Designing an antibody Fv against acyl carrier protein

The target is acyl carrier protein, with this sequence: MERAEIISQILAILEDVAEVSPEDVNENSVLMDDLDLSSMEILTIVADLEETFGLRIPEKELRNFVTIGDLVDYLAANAG

The starting Fv, numbered sequentially along its heavy (H:) and light (L:) chains, is: VH: QVQLVESGPGLVQPSQSLSITCTVSGFSLSQYAVHWVRQSPGKGLEWLGVILMVGDVEYNAAFISRLSITKDNSKSQVFFKMNSLQPNDTAVYYCDRHDINPDSEYYWGQGTLVTVSA VL: DVLMTQSPLSLPVSLGDQASISCRSSQTLLRSKGRNRLEWYLQKPGQSPKLLIYKVSNLAYGVPDRFSGSGSGTDFTLKISRVEAEDLGVYYCFQRLKRPDTFGGGTKLEIK

This is the structural model for those sequences.
């Protein structure tokens, strides 16, 4: 799956779950500090990503998701 | 080191089109959105639209019928085109990069003055 | 559109004075998640606007702590505890919550 399509899906989920405006997001955006996401919002986003990309994300991987780029890298490696 | 620079025509005749190019450096257009804002004596600062890193565009509804924003990531350029200019479109036009948490800096171009002759 | 109304339009001060600038929005800027998208800018003559404050009360990079922002919902305030010459110019509030993004009309901070 192309990186741009992965990013588009992440932007849609961020807007839906946390009301994050797409124009404020880049791959270096820190989920908690820059986007002000709570742990519960992050878990919800991950669950939506699992459904969207048809995969399971092991719980141990959650600690590795610090930035948007981390999510994109994981999905690019595992969803396609 | 991040920089945005607007290049426009200066003077435009009524009913003509305006084309402005925003050239960026120090960051990738594939990773950041770019906004357009203008400033005029009559209306102050007005947000015109944004092109997202993925290429989608959102326009101010007041301008959507005559405004087009596109980009070429490989050239580091954003293109602003507005049709049917009138004298009240005289303004300084800016491109800028916003972030939700600007722990680094917000970056605005210096602006380009566009005058629509009366 | 969300109308942003600033007062006063002109604020004459002496250096060292406190200054207070008000911004009111025609709709609430309080998100359900508490993420206010209200910003303050300073524009000096011949320059582009410079960000001072984001998310109501956070100082942007390099902004001195004599600046502060406060408010919630529809009522927002920028304060300068001790005005310095470099603070003179036009201050704008700006909302990025509801499209189109909108600016206030500006408040000119100037010497008496």
């Amino acid at each position: 799956m192309e990186r741009a399509e992965i990013i588009s899906q992440i932007l849609a989920i961020l807007e839906d779950v946390a009301e994050v405006s797409p124009e404020d997001v880049n791959e270096n955006s820190v989920l908690m500090d820059d986007l002000d996401l709570s742990s519960m919002e992050i878990l919800t986003i991950v669950a939506d990503l699992e459904e969207t990309f048809g995969l399971r994300i092991p719980e141990k991987e959650l600690r590795n998701f610090v930035t948007i780029g981390d999510l994109v890298d994981y999905l690019a490696a595992n969803a396609g | 080191q991040v920089q945005l620079v607007e290049s426009g025509p200066g003077l435009v005749q009524p009913s003509q089109s305006l084309s402005i190019t925003c050239t960026v450096s120090g960051f990738s257009l594939s990773q950041y959105a770019v906004h357009w804002v203008r400033q005029s004596p009559g209306k102050g600062l007005e947000w015109l639209g944004v092109i997202l890193m993925v290429g989608d565009v959102e326009y101010n509804a007041a301008f959507i019928s005559r405004l087009s924003i596109t980009k070429d990531n490989s050239k580091s350029q954003v293109f602003f085109k507005m049709n049917s200019l009138q004298p009240n479109d005289t303004a300084v036009y800016y491109c800028d990069r916003h972030d939700i948490n600007p722990d680094s800096e917000y970056y605005w171009g210096q602006g380009t003055l566009v005058t629509v002759s009366a | 559109d969300v109308l942003m109304t600033q007062s006063p339009l002109s604020l004459p001060v002496s250096l060292g004075d406190q200054a207070s600038i008000s911004c009111r929005s025609s709709q609430t800027l309080l998100r359900s998640k508490g993420r206010n998208r209200l910003e303050w800018y300073l524009q000096k003559p011949g320059q582009s606007p410079k960000l001072l404050i984001y998310k109501v009360s956070n100082l942007a990079y390099g902004v001195p702590d004599r600046f502060s922002g406060s408010g919630s919902g529809t009522d927002f305030t920028l304060k300068i505890s001790r005005v310095e010459a470099e603070d003179l110019g036009v201050y704008y509030c700006f909302q990025r919550l509801k499209r189109p993004d909108t600016f206030g009309g500006g408040t000119k901070l100037e010497i008496k």

All structures and binding effects described here are computed predictions, not experimental measurements.

1. The first mutant is H:M53F, in CDR-H2. The methionine rests against target residues I7, L11, V25 and N26 (target residues carry no prefix). The model suggests that H:M53F raises affinity, and this mutant becomes the current lead. The phenylalanine keeps I7, V25 and N26, though not L11 in this structure. The backbone of H:Q31 gains a hydrogen bond to N26 and that of L:S32 gains one to E19, while H:Y32 leaves N26 and H:V54 leaves L11. A rigid aromatic ring probably fits this largely nonpolar patch, between a helix and a loop, better than a flexible methionine.

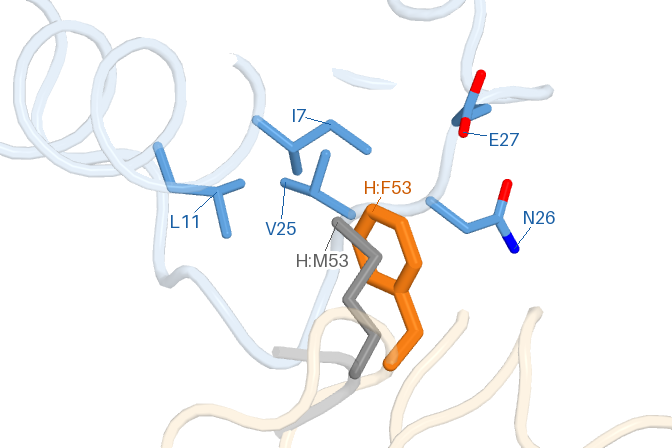
H:M53F beside target I7, L11, V25, N26 and E27, with the old side chain gray, the new one orange and target residues blue. Here and below, any dashes link polar atoms that lie close in one sampled model; the discussion ignores those that don't recur across predictions.

2. Next is H:D56L+H:D99E. H:D56, in CDR-H2, hydrogen-bonds to S8, and H:D99, in CDR-H3, makes no steady contact with the target. The predicted complex is about as tight as that of the current lead, which stays in place. The leucine only grazes S8, and the glutamate only grazes D24. H:Q31 gains contact with N26, and L:R31 loses its hydrogen bond to the E19 backbone. The bond to S8 seems to be worth little, perhaps because water can replace it, although opposing effects of the two mutations could also cancel.

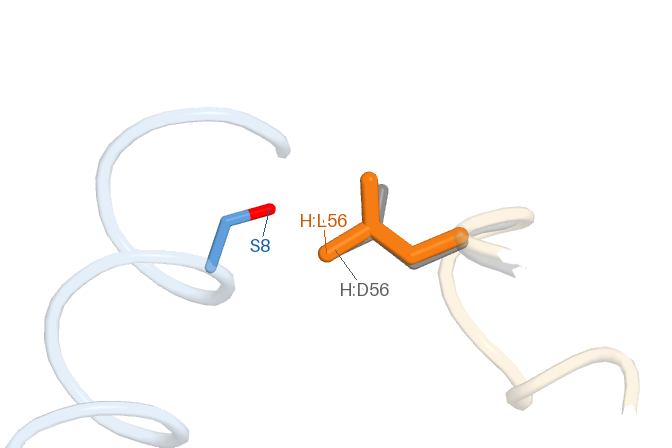
H:D56L beside target S8.

3. H:L52W+L:R31W introduces two tryptophans. H:L52, in CDR-H2, lies against P22 and E23. L:R31, in CDR-L1, lies along E19, forming a salt bridge with its side chain and a hydrogen bond to its backbone. The predicted interaction loses a great deal of strength against the current lead, and the mutant is discarded. The model cannot place this Fv reliably, so its contacts are unknown. A bulky indole may crowd P22 and E23, and tryptophan cannot supply the positive charge that pairs with E19. Either mutation, or both, could be responsible.

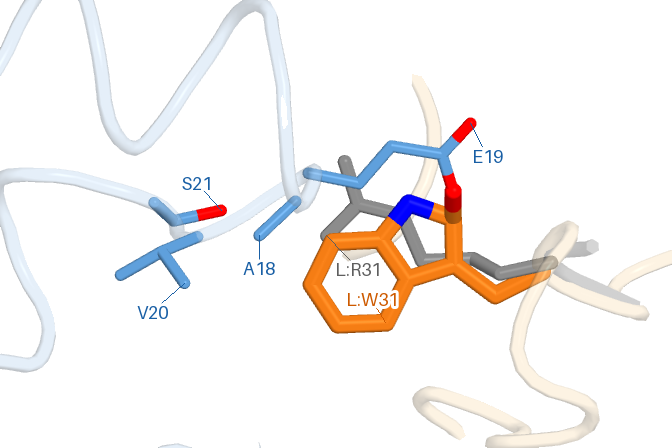
L:R31W beside target A18, E19, V20 and S21.

4. Here H:L52V+H:I100L is examined. H:L52 touches P22 and E23, and H:I100, in CDR-H3, touches N26. Predicted binding is diminished, so the current lead is kept. Again the position of the Fv is too uncertain to read contacts from. Both mutations preserve nonpolar character but alter shape: valine is shorter than leucine, and leucine branches farther from the backbone than isoleucine. The result suggests that at least one of these sites needs a particular shape as well as hydrophobicity.

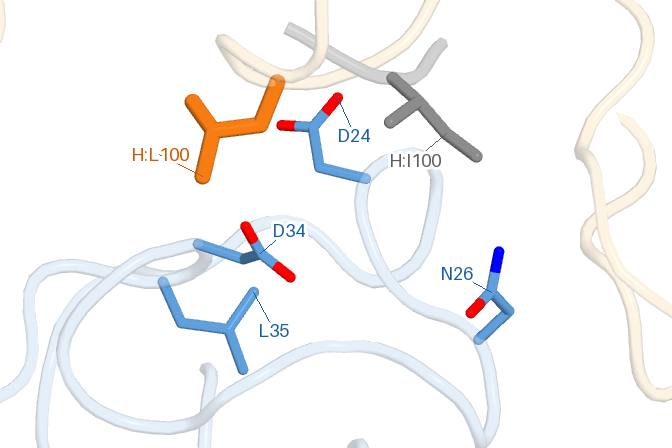
H:I100L beside target D24, N26, D34 and L35.

5. In H:V54A+L:R96P, the CDR-H2 valine contacts A4 and I7 on a target helix, and the CDR-L3 arginine forms salt bridges with E23 and D24. The model suggests that these mutations leave affinity far lower than before, and neither is retained. No trustworthy binding geometry emerges. Alanine offers the helix less nonpolar surface, while proline removes a charge facing acidic residues and constrains the loop backbone. The lost salt bridges are a plausible cause, but this pair cannot separate the effects.

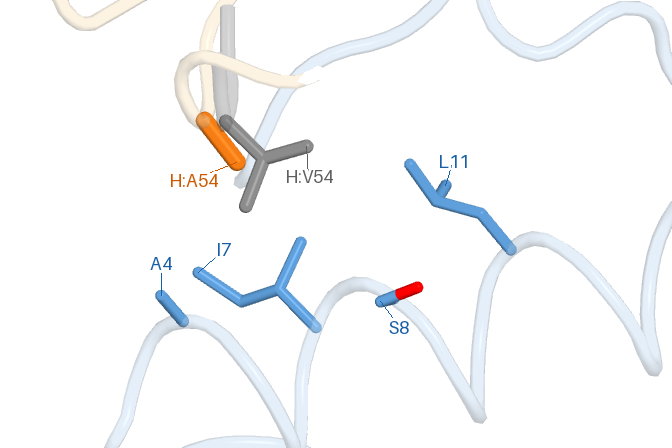
H:V54A beside target A4, I7, S8 and L11.

6. L:R35K+L:D101Y alters two light-chain loops. In the current lead, L:R35 in CDR-L1 has no steady target contact, and L:D101 in CDR-L3 sits close to the like charge of E23. The modelled complex is much tighter, and this mutant becomes the current lead. The lysine reaches D36, the tyrosine lies against E23 and hydrogen-bonds to it, and L:R99 gains a salt bridge with E15. Replacing a repelling carboxylate with a neutral hydrogen-bond donor is an attractive explanation, although the lysine may share the credit.

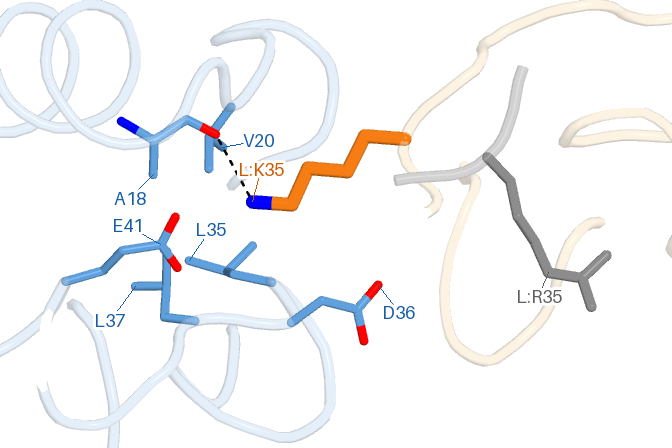
L:R35K beside target A18, V20, L35, D36, L37 and E41.

7. Both mutations in L:S32R+L:R37I fall in CDR-L1. L:S32 hydrogen-bonds to E19 through its side chain and backbone, and L:R37 forms a salt bridge with D24. The predicted interaction gains strength, making this mutant the current lead. The new arginine keeps the backbone bond to E19, lies along that residue in a salt bridge, and hydrogen-bonds to the V17 backbone. The isoleucine has no steady target contact, and H:N101 loses a hydrogen bond to the D34 backbone. The gains around E19 probably outweigh these losses, perhaps because L:R96 already supplies a positive partner for D24.

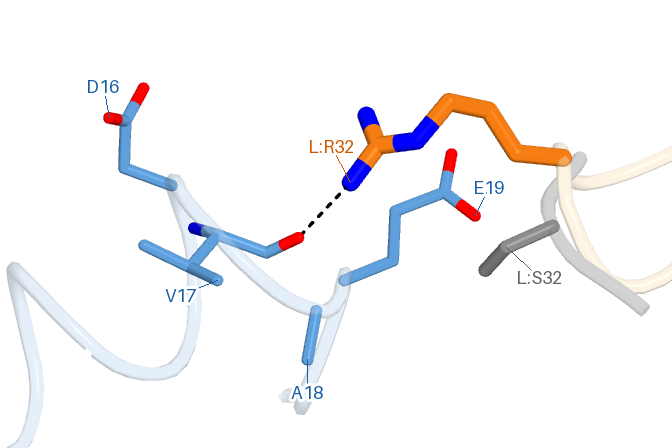
L:S32R beside target D16, V17, A18 and E19.

8. Consider H:D56E+H:I100A. H:D56 hydrogen-bonds to S8, and H:I100 now lies across D24, V25 and N26. Predicted binding is greatly diminished, and the current lead stands. The glutamate preserves the bond to S8, but the alanine touches only D24. H:Q31 gains contact with N26, and H:E58 is no longer near the like charge of E23. Since mutant 2 tolerated a more drastic change at H:56, the likelier cause is the lost cover over V25 and N26.

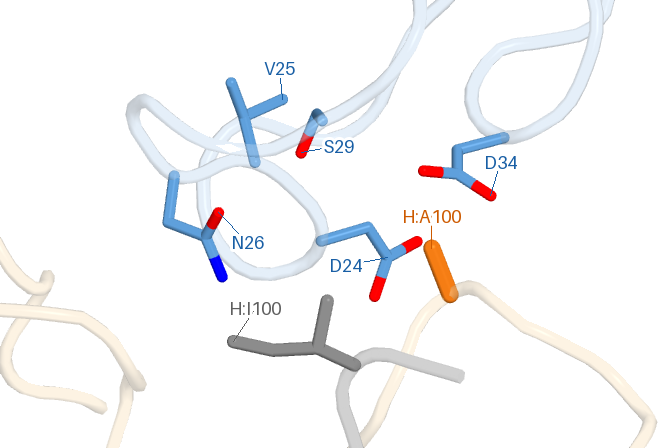
H:I100A beside target D24, V25, N26, S29 and D34.

9. In H:F53L+L:R31G, the phenylalanine starts out touching I7, L11, V25, N26 and E27, and the arginine lies along E19 and hydrogen-bonds to its backbone. The model suggests lower affinity than before, so the mutant is set aside. The leucine retains only N26, the glycine scarcely reaches E19, and L:R32 loses its bond to the V17 backbone. H:Q31 gains contact with N26 and hydrogen bonds to E27. These polar additions apparently cannot make up for smaller side chains at the nonpolar patch and at E19.

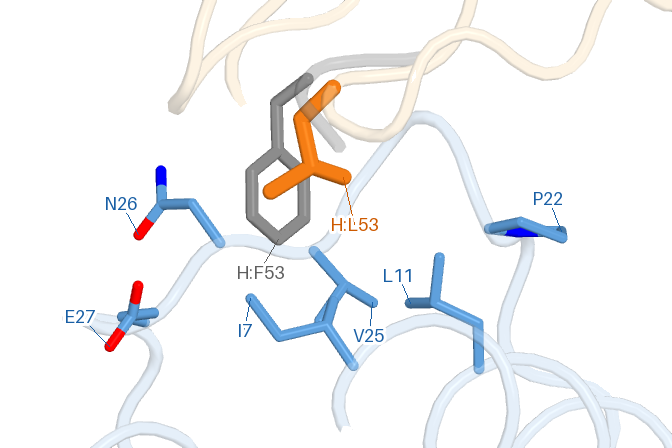
H:F53L beside target I7, L11, P22, V25, N26 and E27.

10. L:R31K+L:K33V changes two basic residues of CDR-L1. L:R31 contacts E19 and its backbone, while L:K33 hydrogen-bonds to the D36 backbone and forms a salt bridge with E41. The predicted complex is much looser than with the current lead, and neither mutation is kept. Lysine at L:31 reproduces the arginine's contacts, whereas valine at L:33 merely brushes E41. H:I100 also loses V25. This points toward L:K33V as the more costly mutation, since a short, uncharged side chain can replace neither of the lysine's polar interactions.

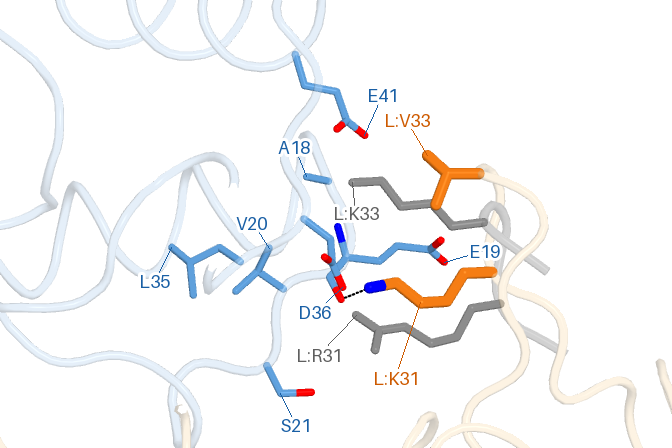
L:R31K+L:K33V beside target A18, E19, V20, S21, L35, D36 and E41.

11. H:I100M+L:Y101M introduces two methionines. The isoleucine covers D24, V25 and N26, and the tyrosine touches and hydrogen-bonds to E23. The predicted interaction loses strength, leaving the current lead unchanged. H:M100 touches D24 and D34 but gives up V25 and N26. L:M101 stays against E23 without a hydrogen bond, and the salt bridge from L:R99 to E15 disappears. Methionine seems to preserve some contact at each site while missing what is specific: the fit of isoleucine and the hydroxyl of tyrosine.

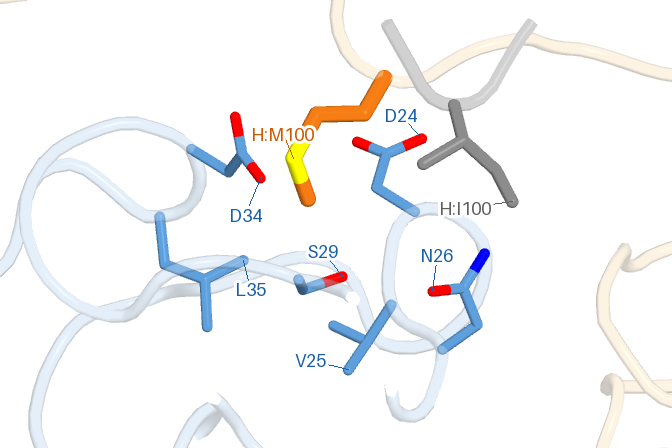
H:I100M beside target D24, V25, N26, S29, D34 and L35.

12. Here H:F53P+L:Y101F is examined. H:F53 spans I7, L11 and V25 through E27, and L:Y101 lies against E23 and donates a hydrogen bond to it. Predicted binding falls sharply, and the mutant is dropped. The model finds no dependable placement for it. Proline removes the aromatic ring and may distort CDR-H2, while phenylalanine at L:101 lacks the hydroxyl that bonds to E23. Both explanations agree with earlier mutants at these positions, but their shares are unknown.

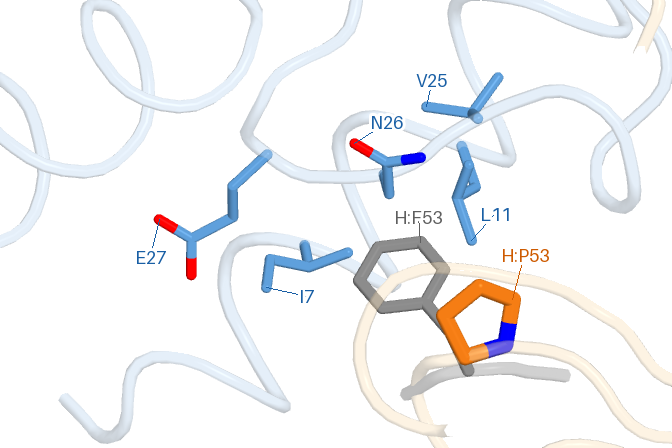
H:F53P beside target I7, L11, V25, N26 and E27.

13. In H:H35N+H:I100W, the CDR-H1 histidine touches E23, and the isoleucine touches D24, V25 and N26. The model suggests a far lower affinity, so the current lead remains. The asparagine makes no steady target contact. The tryptophan reaches D24, N26, S29 and D34 but misses V25, and H:E58 is no longer close to E23. A wider spread of contacts need not mean a better fit. The indole faces mostly polar residues, which may suit it poorly, and losing the histidine's contact may add to the cost.

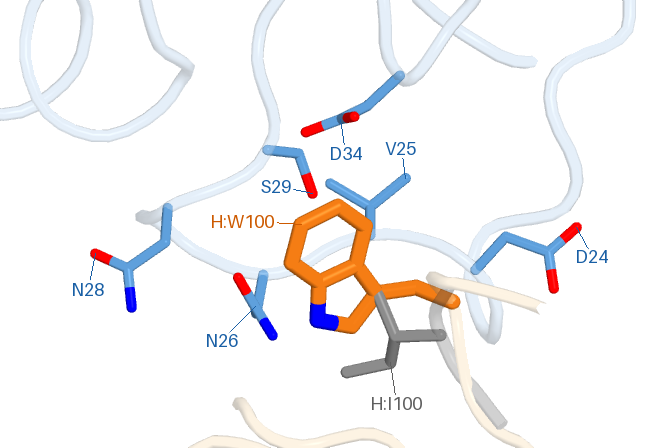
H:I100W beside target D24, V25, N26, N28, S29 and D34.

14. H:L52K+H:V54L changes both neighbors of H:F53. The leucine touches P22 and E23, and the valine touches A4 and I7. The modelled complex is looser than with the current lead, and the mutant is not carried forward. The lysine touches E23 without forming a salt bridge, and the new leucine keeps only I7. H:F53 loses E27, H:D56 loses its bond to S8, H:E58 is no longer near E23, and H:Q31 gains contact with N26. CDR-H2 probably sits less snugly, and a positive charge near an acid is evidently no guarantee of a gain.

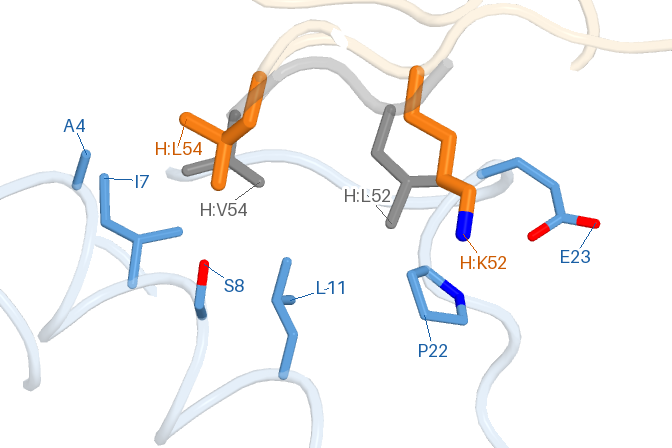
H:L52K+H:V54L beside target A4, I7, S8, L11, P22 and E23.

15. H:D99N+H:N101L changes two CDR-H3 residues, neither of which has a steady target contact in the current lead. The predicted interaction gains strength, and this mutant becomes the current lead. The asparagine only skims E23 and D24. The leucine lies against D24 and L35, and its backbone hydrogen-bonds to the D24 backbone. It probably adds useful nonpolar contact, while neutralizing H:99 may ease repulsion from the acidic surface. Neither mutation is tested alone.

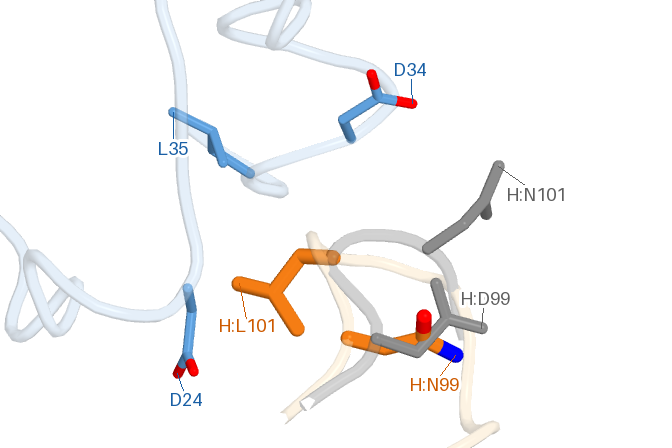
H:D99N+H:N101L beside target D24, D34 and L35.

Mutant 15 is the best design overall, carrying H:M53F+H:D99N+H:N101L+L:S32R+L:R35K+L:R37I+L:D101Y. Its interface is modelled with confidence, and its predicted binding is far stronger than that of the starting Fv.

Its sequence is: VH: QVQLVESGPGLVQPSQSLSITCTVSGFSLSQYAVHWVRQSPGKGLEWLGVILFVGDVEYNAAFISRLSITKDNSKSQVFFKMNSLQPNDTAVYYCDRHNILPDSEYYWGQGTLVTVSA VL: DVLMTQSPLSLPVSLGDQASISCRSSQTLLRRKGKNILEWYLQKPGQSPKLLIYKVSNLAYGVPDRFSGSGSGTDFTLKISRVEAEDLGVYYCFQRLKRPYTFGGGTKLEIK

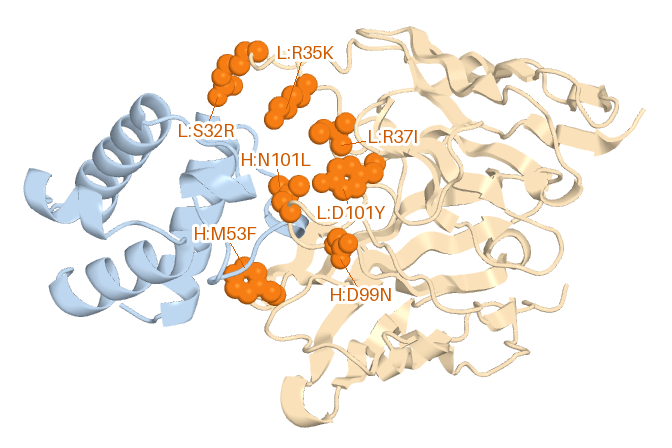
The whole final complex, with the target pale blue, the binder pale orange and side chains that differ from the start as orange spheres.

Against this target, the predictions favor well-fitted nonpolar side chains on the heavy chain. The clearest case is an aromatic ring at H:53, over I7, L11 and V25 through E27. Beside it, they favor leucine at H:52 for P22 and E23, and valine at H:54 for A4 and I7. In CDR-H3, they favor isoleucine at H:100 across D24 through N26, and leucine at H:101 against D24 and L35.

On the light chain, they favor positive charges and hydrogen-bond donors facing the target's acids. Arginines at L:31 and L:32 meet E19, with L:R32 also bonding to the D16 and V17 backbones. L:K33 pairs with E41, and L:K35 with D36. E23 is a hub, met by L:R96, L:R99, L:Y101 and H:H35, and those two arginines also reach D24 and E15, respectively.

The predictions argue against acidic side chains close to E23, against removing the charge at L:33 or L:96, and against prolines or tryptophans at the contact positions where they were tried. Even modest changes of shape at H:52, H:54 and H:100 appear only in mutants predicted to bind more weakly, whereas the polar contacts of H:56 and L:37 look dispensable. Apart from H:M53F, all of these preferences are inferred from paired mutations, so the contribution of each single position remains uncertain.